Biochemist: The target is a putative tRNA (cytidine(34)-2'-O)-methyltransferase from Planctomycetia.

Target sequence: MDNEKSSDTSEPDVPSDSLADAAPCLQVDEPPVHVVLYQPEIPQNTGNIGRTCVAVGAKLWLVRPLGFKIDEHSVRRAGVDYWHMLNLQLVDSIDEVQQALPQRKFWYFSRFARRSLWEAPIDLGDAIVFGRESAGLPEEILDLDSPQAIRIPTTEQVRSLNLSNTAAIAVYEVLRQHGLLS

Starting minibinder: QEYLSEEEQVIAYFQMLDLVEEMFRQKGLEGYEFDLEELNEAFEIFLDLLGDYSKDEIIDTIYEYFFINR

Co-folded model of the target and the binder:
Amino acid sequence: MDNEKSSDTSEPDVPSDSLADAAPCLQVDEPPVHVVLYQPEIPQNTGNIGRTCVAVGAKLWLVRPLGFKIDEHSVRRAGVDYWHMLNLQLVDSIDEVQQALPQRKFWYFSRFARRSLWEAPIDLGDAIVFGRESAGLPEEILDLDSPQAIRIPTTEQVRSLNLSNTAAIAVYEVLRQHGLLS
Amino acid sequence: QEYLSEEEQVIAYFQMLDLVEEMFRQKGLEGYEFDLEELNEAFEIFLDLLGDYSKDEIIDTIYEYFFINR
């Protein structure tokens, strides 16, 4: 598990703690954004994205198959309270998410998309779709000519960002666009 | 005797990931990474012991499986 290592904001010996300000994006009546992972392959990425979703109240959708093993089990979960707050649903296709969110726009991430994330007017409650770590979104799903295909630009030295970083940036850009970060 | 839903199984997998990171810290293995096969094996052990054993007992079992008995 790649814990979100808060290596530099680590330690508040300083009690600059206002509990009233501990949760700046906790308008939890509806998810501010839906995060859809298409056939995620790397469980640490999925887990880190789950942490981001819990942190902002987003809903996480995982499109099967997952690249990591889940099995039927008869044992009750030993609680880590943090994870039981995760709003999570598994589905067999992106179509099922669209049927659940019929009036929302779906934004598709690809490093080959022409429109940058900053140019995309993503409404609260929209869905953001990310592809497989190894292969991205299949051509059946991704239309690079669509104005809803978006990218996060990188330097030429890298092919793309780690999926969990990409998802976190995208989620927080939606919050920023709508003034939920102040 | 309740079976975990698929969503609960994914959540349990995330709990296992957290537990493995804690194991690395406790055992002086910061920065070590399991590959997918090792994570899936750790998950089987985690689920076998979940609910019946403490977090530290599960950590010790996984550590022994991968670093002592292997």

All structures and outcomes here come from computational prediction, and none has been checked by experiment.

The first mutant is Glu7Tyr, in the binder's first helix. What does the glutamate touch?

Structural biologist: It lies against target strand residues Leu88, Gln89 and Leu90, and hydrogen-bonds to the Leu90 backbone. The change is predicted to impair binding. Tyrosine keeps Leu88 but bonds to the target's Leu86 backbone instead, which probably does not repay the lost hold on the strand.

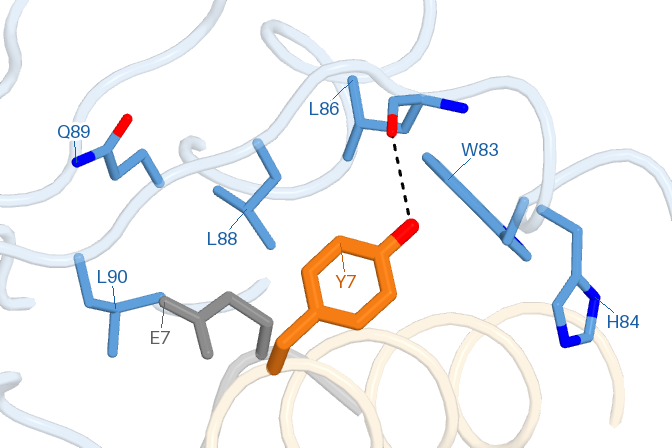
Glu7Tyr near target Leu86, Leu88, Gln89 and Leu90, with the old side chain gray, the new one orange and target residues blue. These views use one predicted model apiece and draw its polar contacts as dashes; the text goes by what most predictions agree on, which may be fewer bonds.

Biochemist: What about Glu7Gly+Glu21Lys+Leu36Met+Phe43Glu?

Structural biologist: Besides Glu7, this involves Leu36, which rests on target Pro43 and Phe68, and Phe43, which grazes target Lys69 and Ile70. Glu21 has no lasting contact. The mutant ranks lower. Methionine keeps the leucine's partners, but Gly7 loses the hydrogen bond and most packing, and Glu43 makes no steady contact. Losing Glu7 is a plausible cause, though not isolated here.

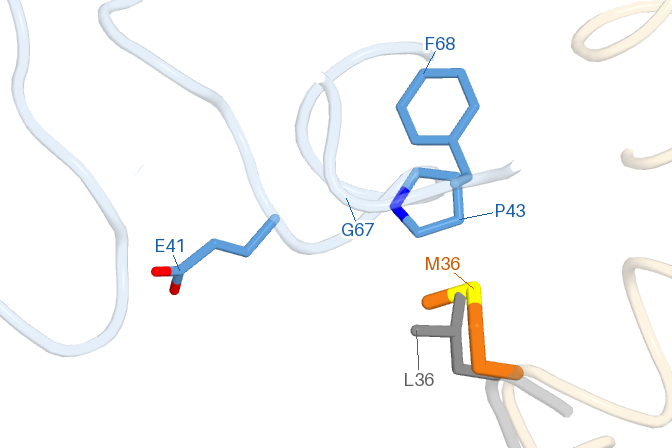
Leu36Met beside target Pro43 and Phe68.

Biochemist: And Glu6Trp?

Structural biologist: Glu6, in helix 1, forms a salt bridge with target Arg64 and touches Ile70 and Leu90. Predicted affinity is essentially unchanged, so the starting design remains the incumbent. Tryptophan lies against Arg64 and Leu90, and its broad ring may compensate for the missing charge pair.

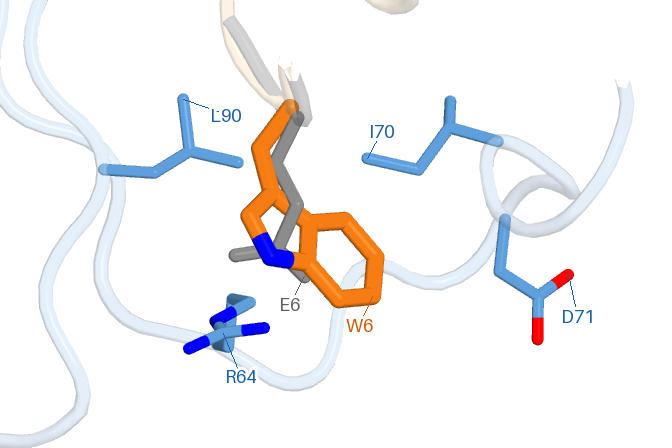
Glu6Trp with target Arg64, Ile70 and Leu90.

Biochemist: How does Leu39Pro fare?

Structural biologist: Leu39, in helix 2, only brushes target Pro43 and Gln44. The change is predicted to be severely damaging, and the binder can no longer be placed reliably. Proline lacks the backbone NH a helix needs, so it probably distorts helix 2.

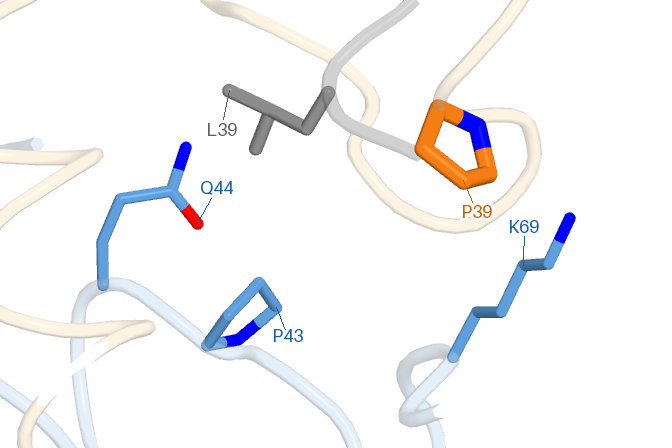
Leu39Pro overlaid on the earlier design's pose, near target Pro43, Gln44 and Lys69.

Biochemist: And Leu39Arg, replacing the same leucine?

Structural biologist: Predicted affinity falls. Arginine just reaches target Pro43, while binder Asn40 loses its contacts with target Lys69 and Glu44 loses its salt bridge to that lysine. Leu39 may matter mainly by positioning helix 2 for its neighbors.

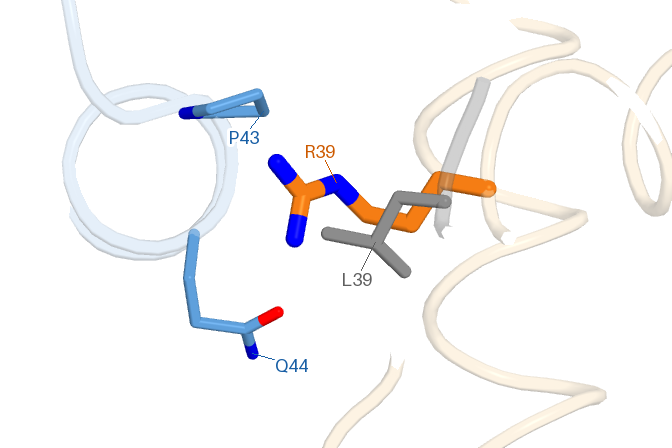
Leu39Arg beside target Pro43 and Gln44.

Biochemist: What happens with Phe14Ser?

Structural biologist: Phe14, in helix 1, nestles against target Thr46, Gly47, Trp83 and Leu86. The mutant ranks far lower, with no dependable bound arrangement. A small polar serine presumably cannot cover the largely nonpolar patch that the ring occupies.

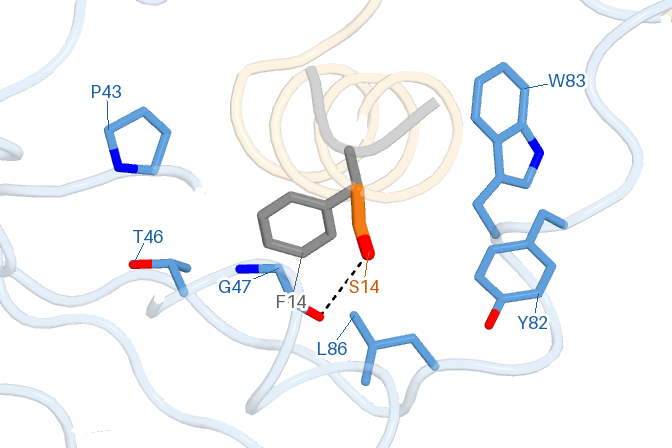
Phe14Ser with target Thr46, Gly47, Trp83 and Leu86.

Biochemist: Next is Ile11Lys.

Structural biologist: Ile11, one helical turn earlier, touches target Trp83. The change is predicted to improve binding, and this mutant becomes the incumbent. Lysine keeps Trp83, adds Leu86 and Leu88, and hydrogen-bonds to the Leu86 backbone, although binder Gln15 leaves Trp83. The site seems to suit a long hydrocarbon stem with a polar tip.

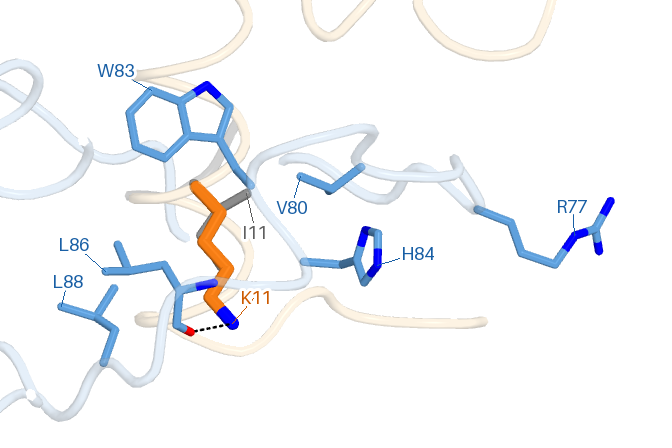
Ile11Lys among target Trp83, Leu86 and Leu88.

Biochemist: On that background, what of Glu2Tyr+Leu36Tyr+Asn40Gly+Leu50Ile?

Structural biologist: Glu2, in the N-terminal loop, pairs with target Arg77, and loop residue Leu50 touches target Ala78. In helix 2, Leu36 covers target Pro43 and Phe68, and Asn40 bonds to the Lys69 backbone. Predicted affinity decreases sharply. Tyr2 swaps the salt bridge for a backbone bond with target Val75, and Ile50 keeps its contact. Tyr36 merely skims the target loop from Gly67 to Lys69, and Gly40 disengages. A loosened helix 2 is a likely explanation, but the changes cannot be separated.

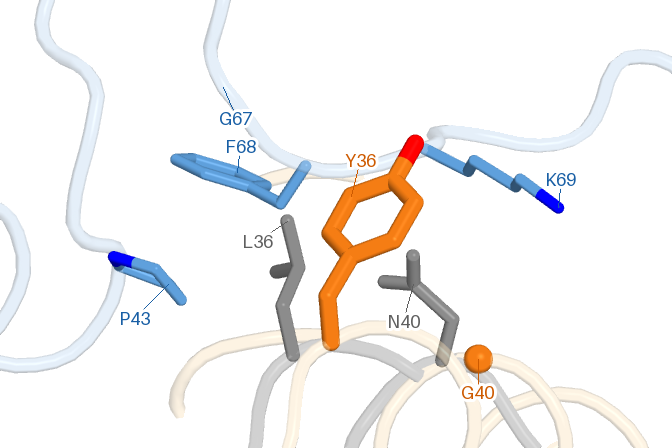
Leu36Tyr and Asn40Gly near target Pro43, Gly67, Phe68 and Lys69.

Biochemist: What about Asn40Asp alone?

Structural biologist: Asn40 rests on target Lys69 as well as bonding to its backbone. The change is predicted to be tolerated, without a gain, so the incumbent stays. Aspartate preserves both interactions, suggesting that a short polar side chain suffices, charged or not.

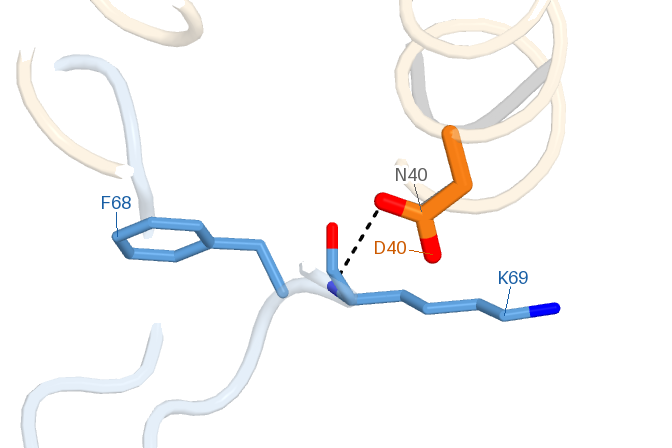
Asn40Asp beside target Phe68 and Lys69.

Biochemist: And Thr61Ala?

Structural biologist: Thr61 sits in helix 3, with no persistent target contact. Predicted affinity rises, and the change joins Lys11 in the incumbent. Alanine makes no contact either, and binder Phe43 loses its packing on target Ile70, so the interface does not explain the gain. Alanine's preference for helices might help the fold.

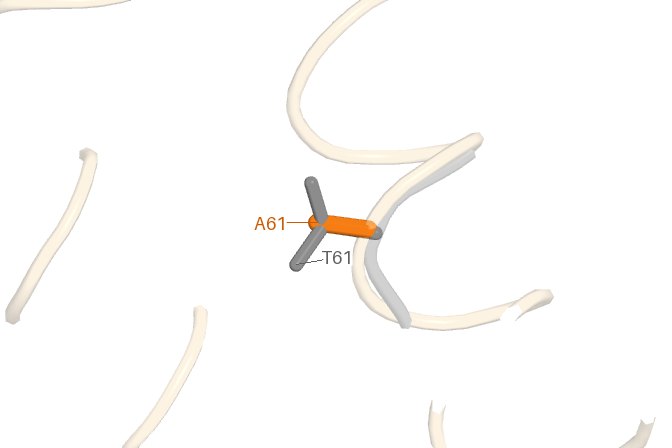
Thr61Ala, with no target residue near enough to draw.

Biochemist: Then comes Gln9Glu+Leu36Pro+Leu39Met+Ala61Ile.

Structural biologist: Gln9, in helix 1, touches target Ile70 and Asp71 and bonds to the Asp71 backbone. Leu36 lies on target Pro43 and Phe68, Leu39 grazes Pro43 and Gln44, and Ala61 is off the interface. The combination is predicted to impair binding greatly. Glu9 keeps Ile70 and bonds to the target's His73 backbone instead, Met39 skims Gln44, and Ile61 stays out of contact. Pro36 abandons its nonpolar partners and may disturb helix 2, making it a suspect, though unproven.

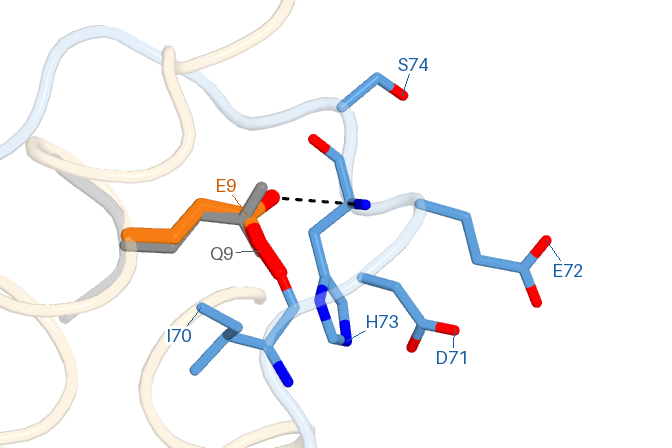
Gln9Glu near target Ile70, Asp71 and His73.

Biochemist: How about Glu2Lys+Tyr3Glu+Gln9Gly+Asp35Thr?

Structural biologist: In the incumbent, Glu2 makes a salt bridge and a backbone bond with target Arg76, and Tyr3 rests on target His73 and Val75. Gln9 holds target Ile70 and Asp71, while loop residue Asp35 has no regular partner. The set is predicted to be advantageous, and all of it is carried forward. Lys2 bonds backbone to backbone with target Val75, Glu3 and Gly9 make only glancing contacts, and Thr35 makes none. Elsewhere, binder Leu4 gains a backbone bond with target His73, Leu47 packs against that histidine, and Tyr13 reaches target Ile70. The target loop may settle better against the binder, but no single change can take the credit.

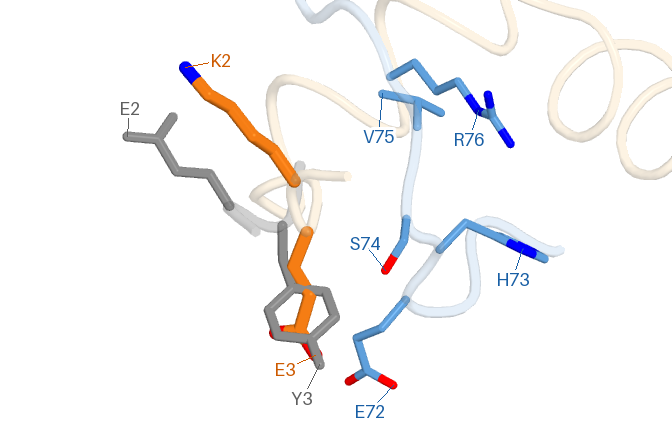
Tyr3Glu and Glu2Lys along the target loop from Glu72 to Arg76.

Biochemist: What does Asp52Met do?

Structural biologist: Asp52, in the loop before helix 3, now forms a salt bridge with target Arg76. Predicted affinity decreases. Methionine still touches the arginine, but that apparently cannot replace the charge attraction.

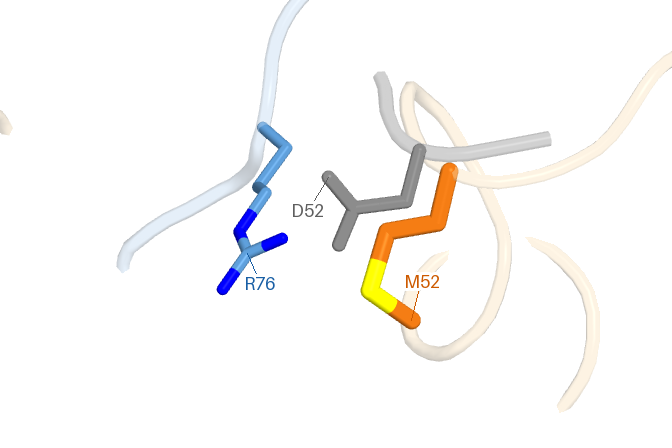
Asp52Met beside target Arg76.

Biochemist: And Leu17Met+Leu36Asp+Asn40Asp+Asp56Glu?

Structural biologist: Leu17, in helix 1, shares target Pro43 with Leu36, which also covers Phe68. Asn40 holds target Lys69, and Asp56, in helix 3, is off the interface. This mutant ranks much lower. Met17 keeps Pro43 and adds target Gln44, Asp40 keeps its contacts, and Glu56 has none. Asp36 loses Phe68 and hardly reaches Pro43, and binder Leu4 loses its bond to target His73. Since Asn40Asp alone is tolerated in an earlier background, I mainly suspect the charge that Asp36 brings to a nonpolar patch.

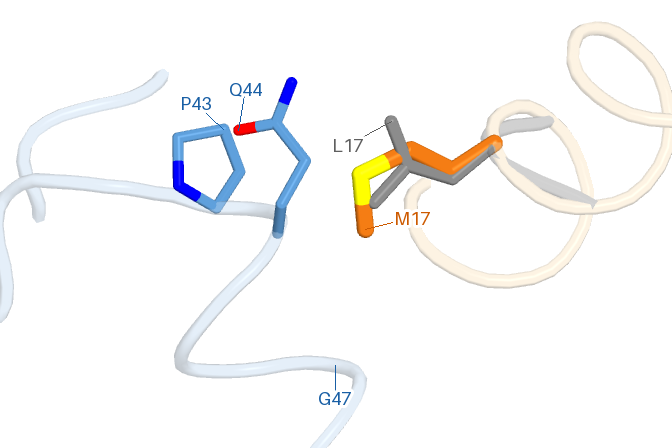
Leu17Met near target Pro43, Gln44 and Gly47.

Biochemist: What about Glu3Gln+Lys11His+Asp18Val+Asp52Glu?

Structural biologist: Glu3 brushes target His73 and Ser74, Lys11 spans target Trp83, Leu86 and Leu88, and Asp52 pairs with target Arg76. Asp18, in helix 1, forms a salt bridge with target Arg51 and a hydrogen bond with Trp83. Predicted affinity falls steeply, and the incumbent stands. Gln3 remains marginal and Glu52 keeps the salt bridge. His11 shifts toward target Tyr82, losing Leu88 and bonding to the Trp83 backbone, while Val18 loses its partners. Binder Glu7 and Leu4 also lose their bonds to the target backbone. The changes at 11 and 18 seem the likeliest causes, though neither is isolated.

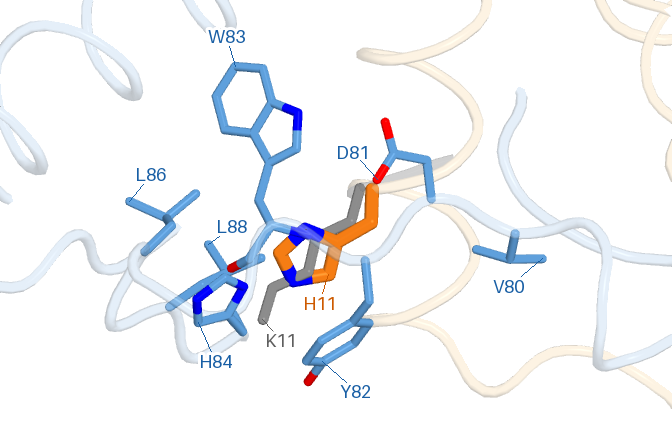
Lys11His among target Tyr82, Trp83, Leu86 and Leu88.

Biochemist: Which design is best overall?

Structural biologist: The one carrying Glu2Lys+Tyr3Glu+Gln9Gly+Ile11Lys+Asp35Thr+Thr61Ala. It ranks far higher than the start, and its interface is predicted with confidence.

Final sequence: QKELSEEEGVKAYFQMLDLVEEMFRQKGLEGYEFTLEELNEAFEIFLDLLGDYSKDEIIDAIYEYFFINR

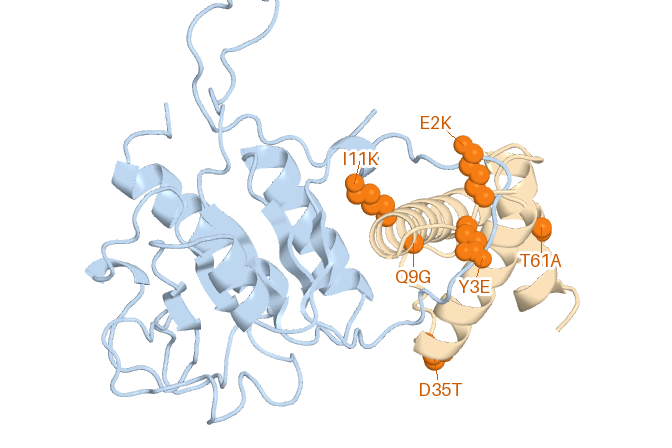
The whole final complex, with the target pale blue, the binder pale orange and side chains that differ from the start as orange spheres.

Biochemist: So what does this target want from a binder?

Structural biologist: Along helix 1, the predictions favor a large nonpolar ring at 14 beside target Trp83, lysine at 11 reaching the target's Leu86 backbone, and glutamate at 7 bonding to the Leu90 backbone. Binder Val10, Tyr13 and Leu17 supply further packing, though none is varied alone. Position 6 accepts glutamate or tryptophan.

On helix 2, they favor leucine at 39 and a short polar residue at 40 for target Lys69. Position 36 appears to need an aliphatic side chain over target Pro43 and Phe68, judging only from combined changes.

They also favor an acid at 52 facing target Arg76 and, less certainly, one at 18 facing target Arg51. Backbone pairing of the binder's N-terminus with target His73 and Val75 accompanies the best design, and alanine is preferred at 61, away from the interface. The predictions argue against shrinking Phe14, putting proline in helix 2 or arginine at 39, and giving up the polar anchors at 7, 18 and 52.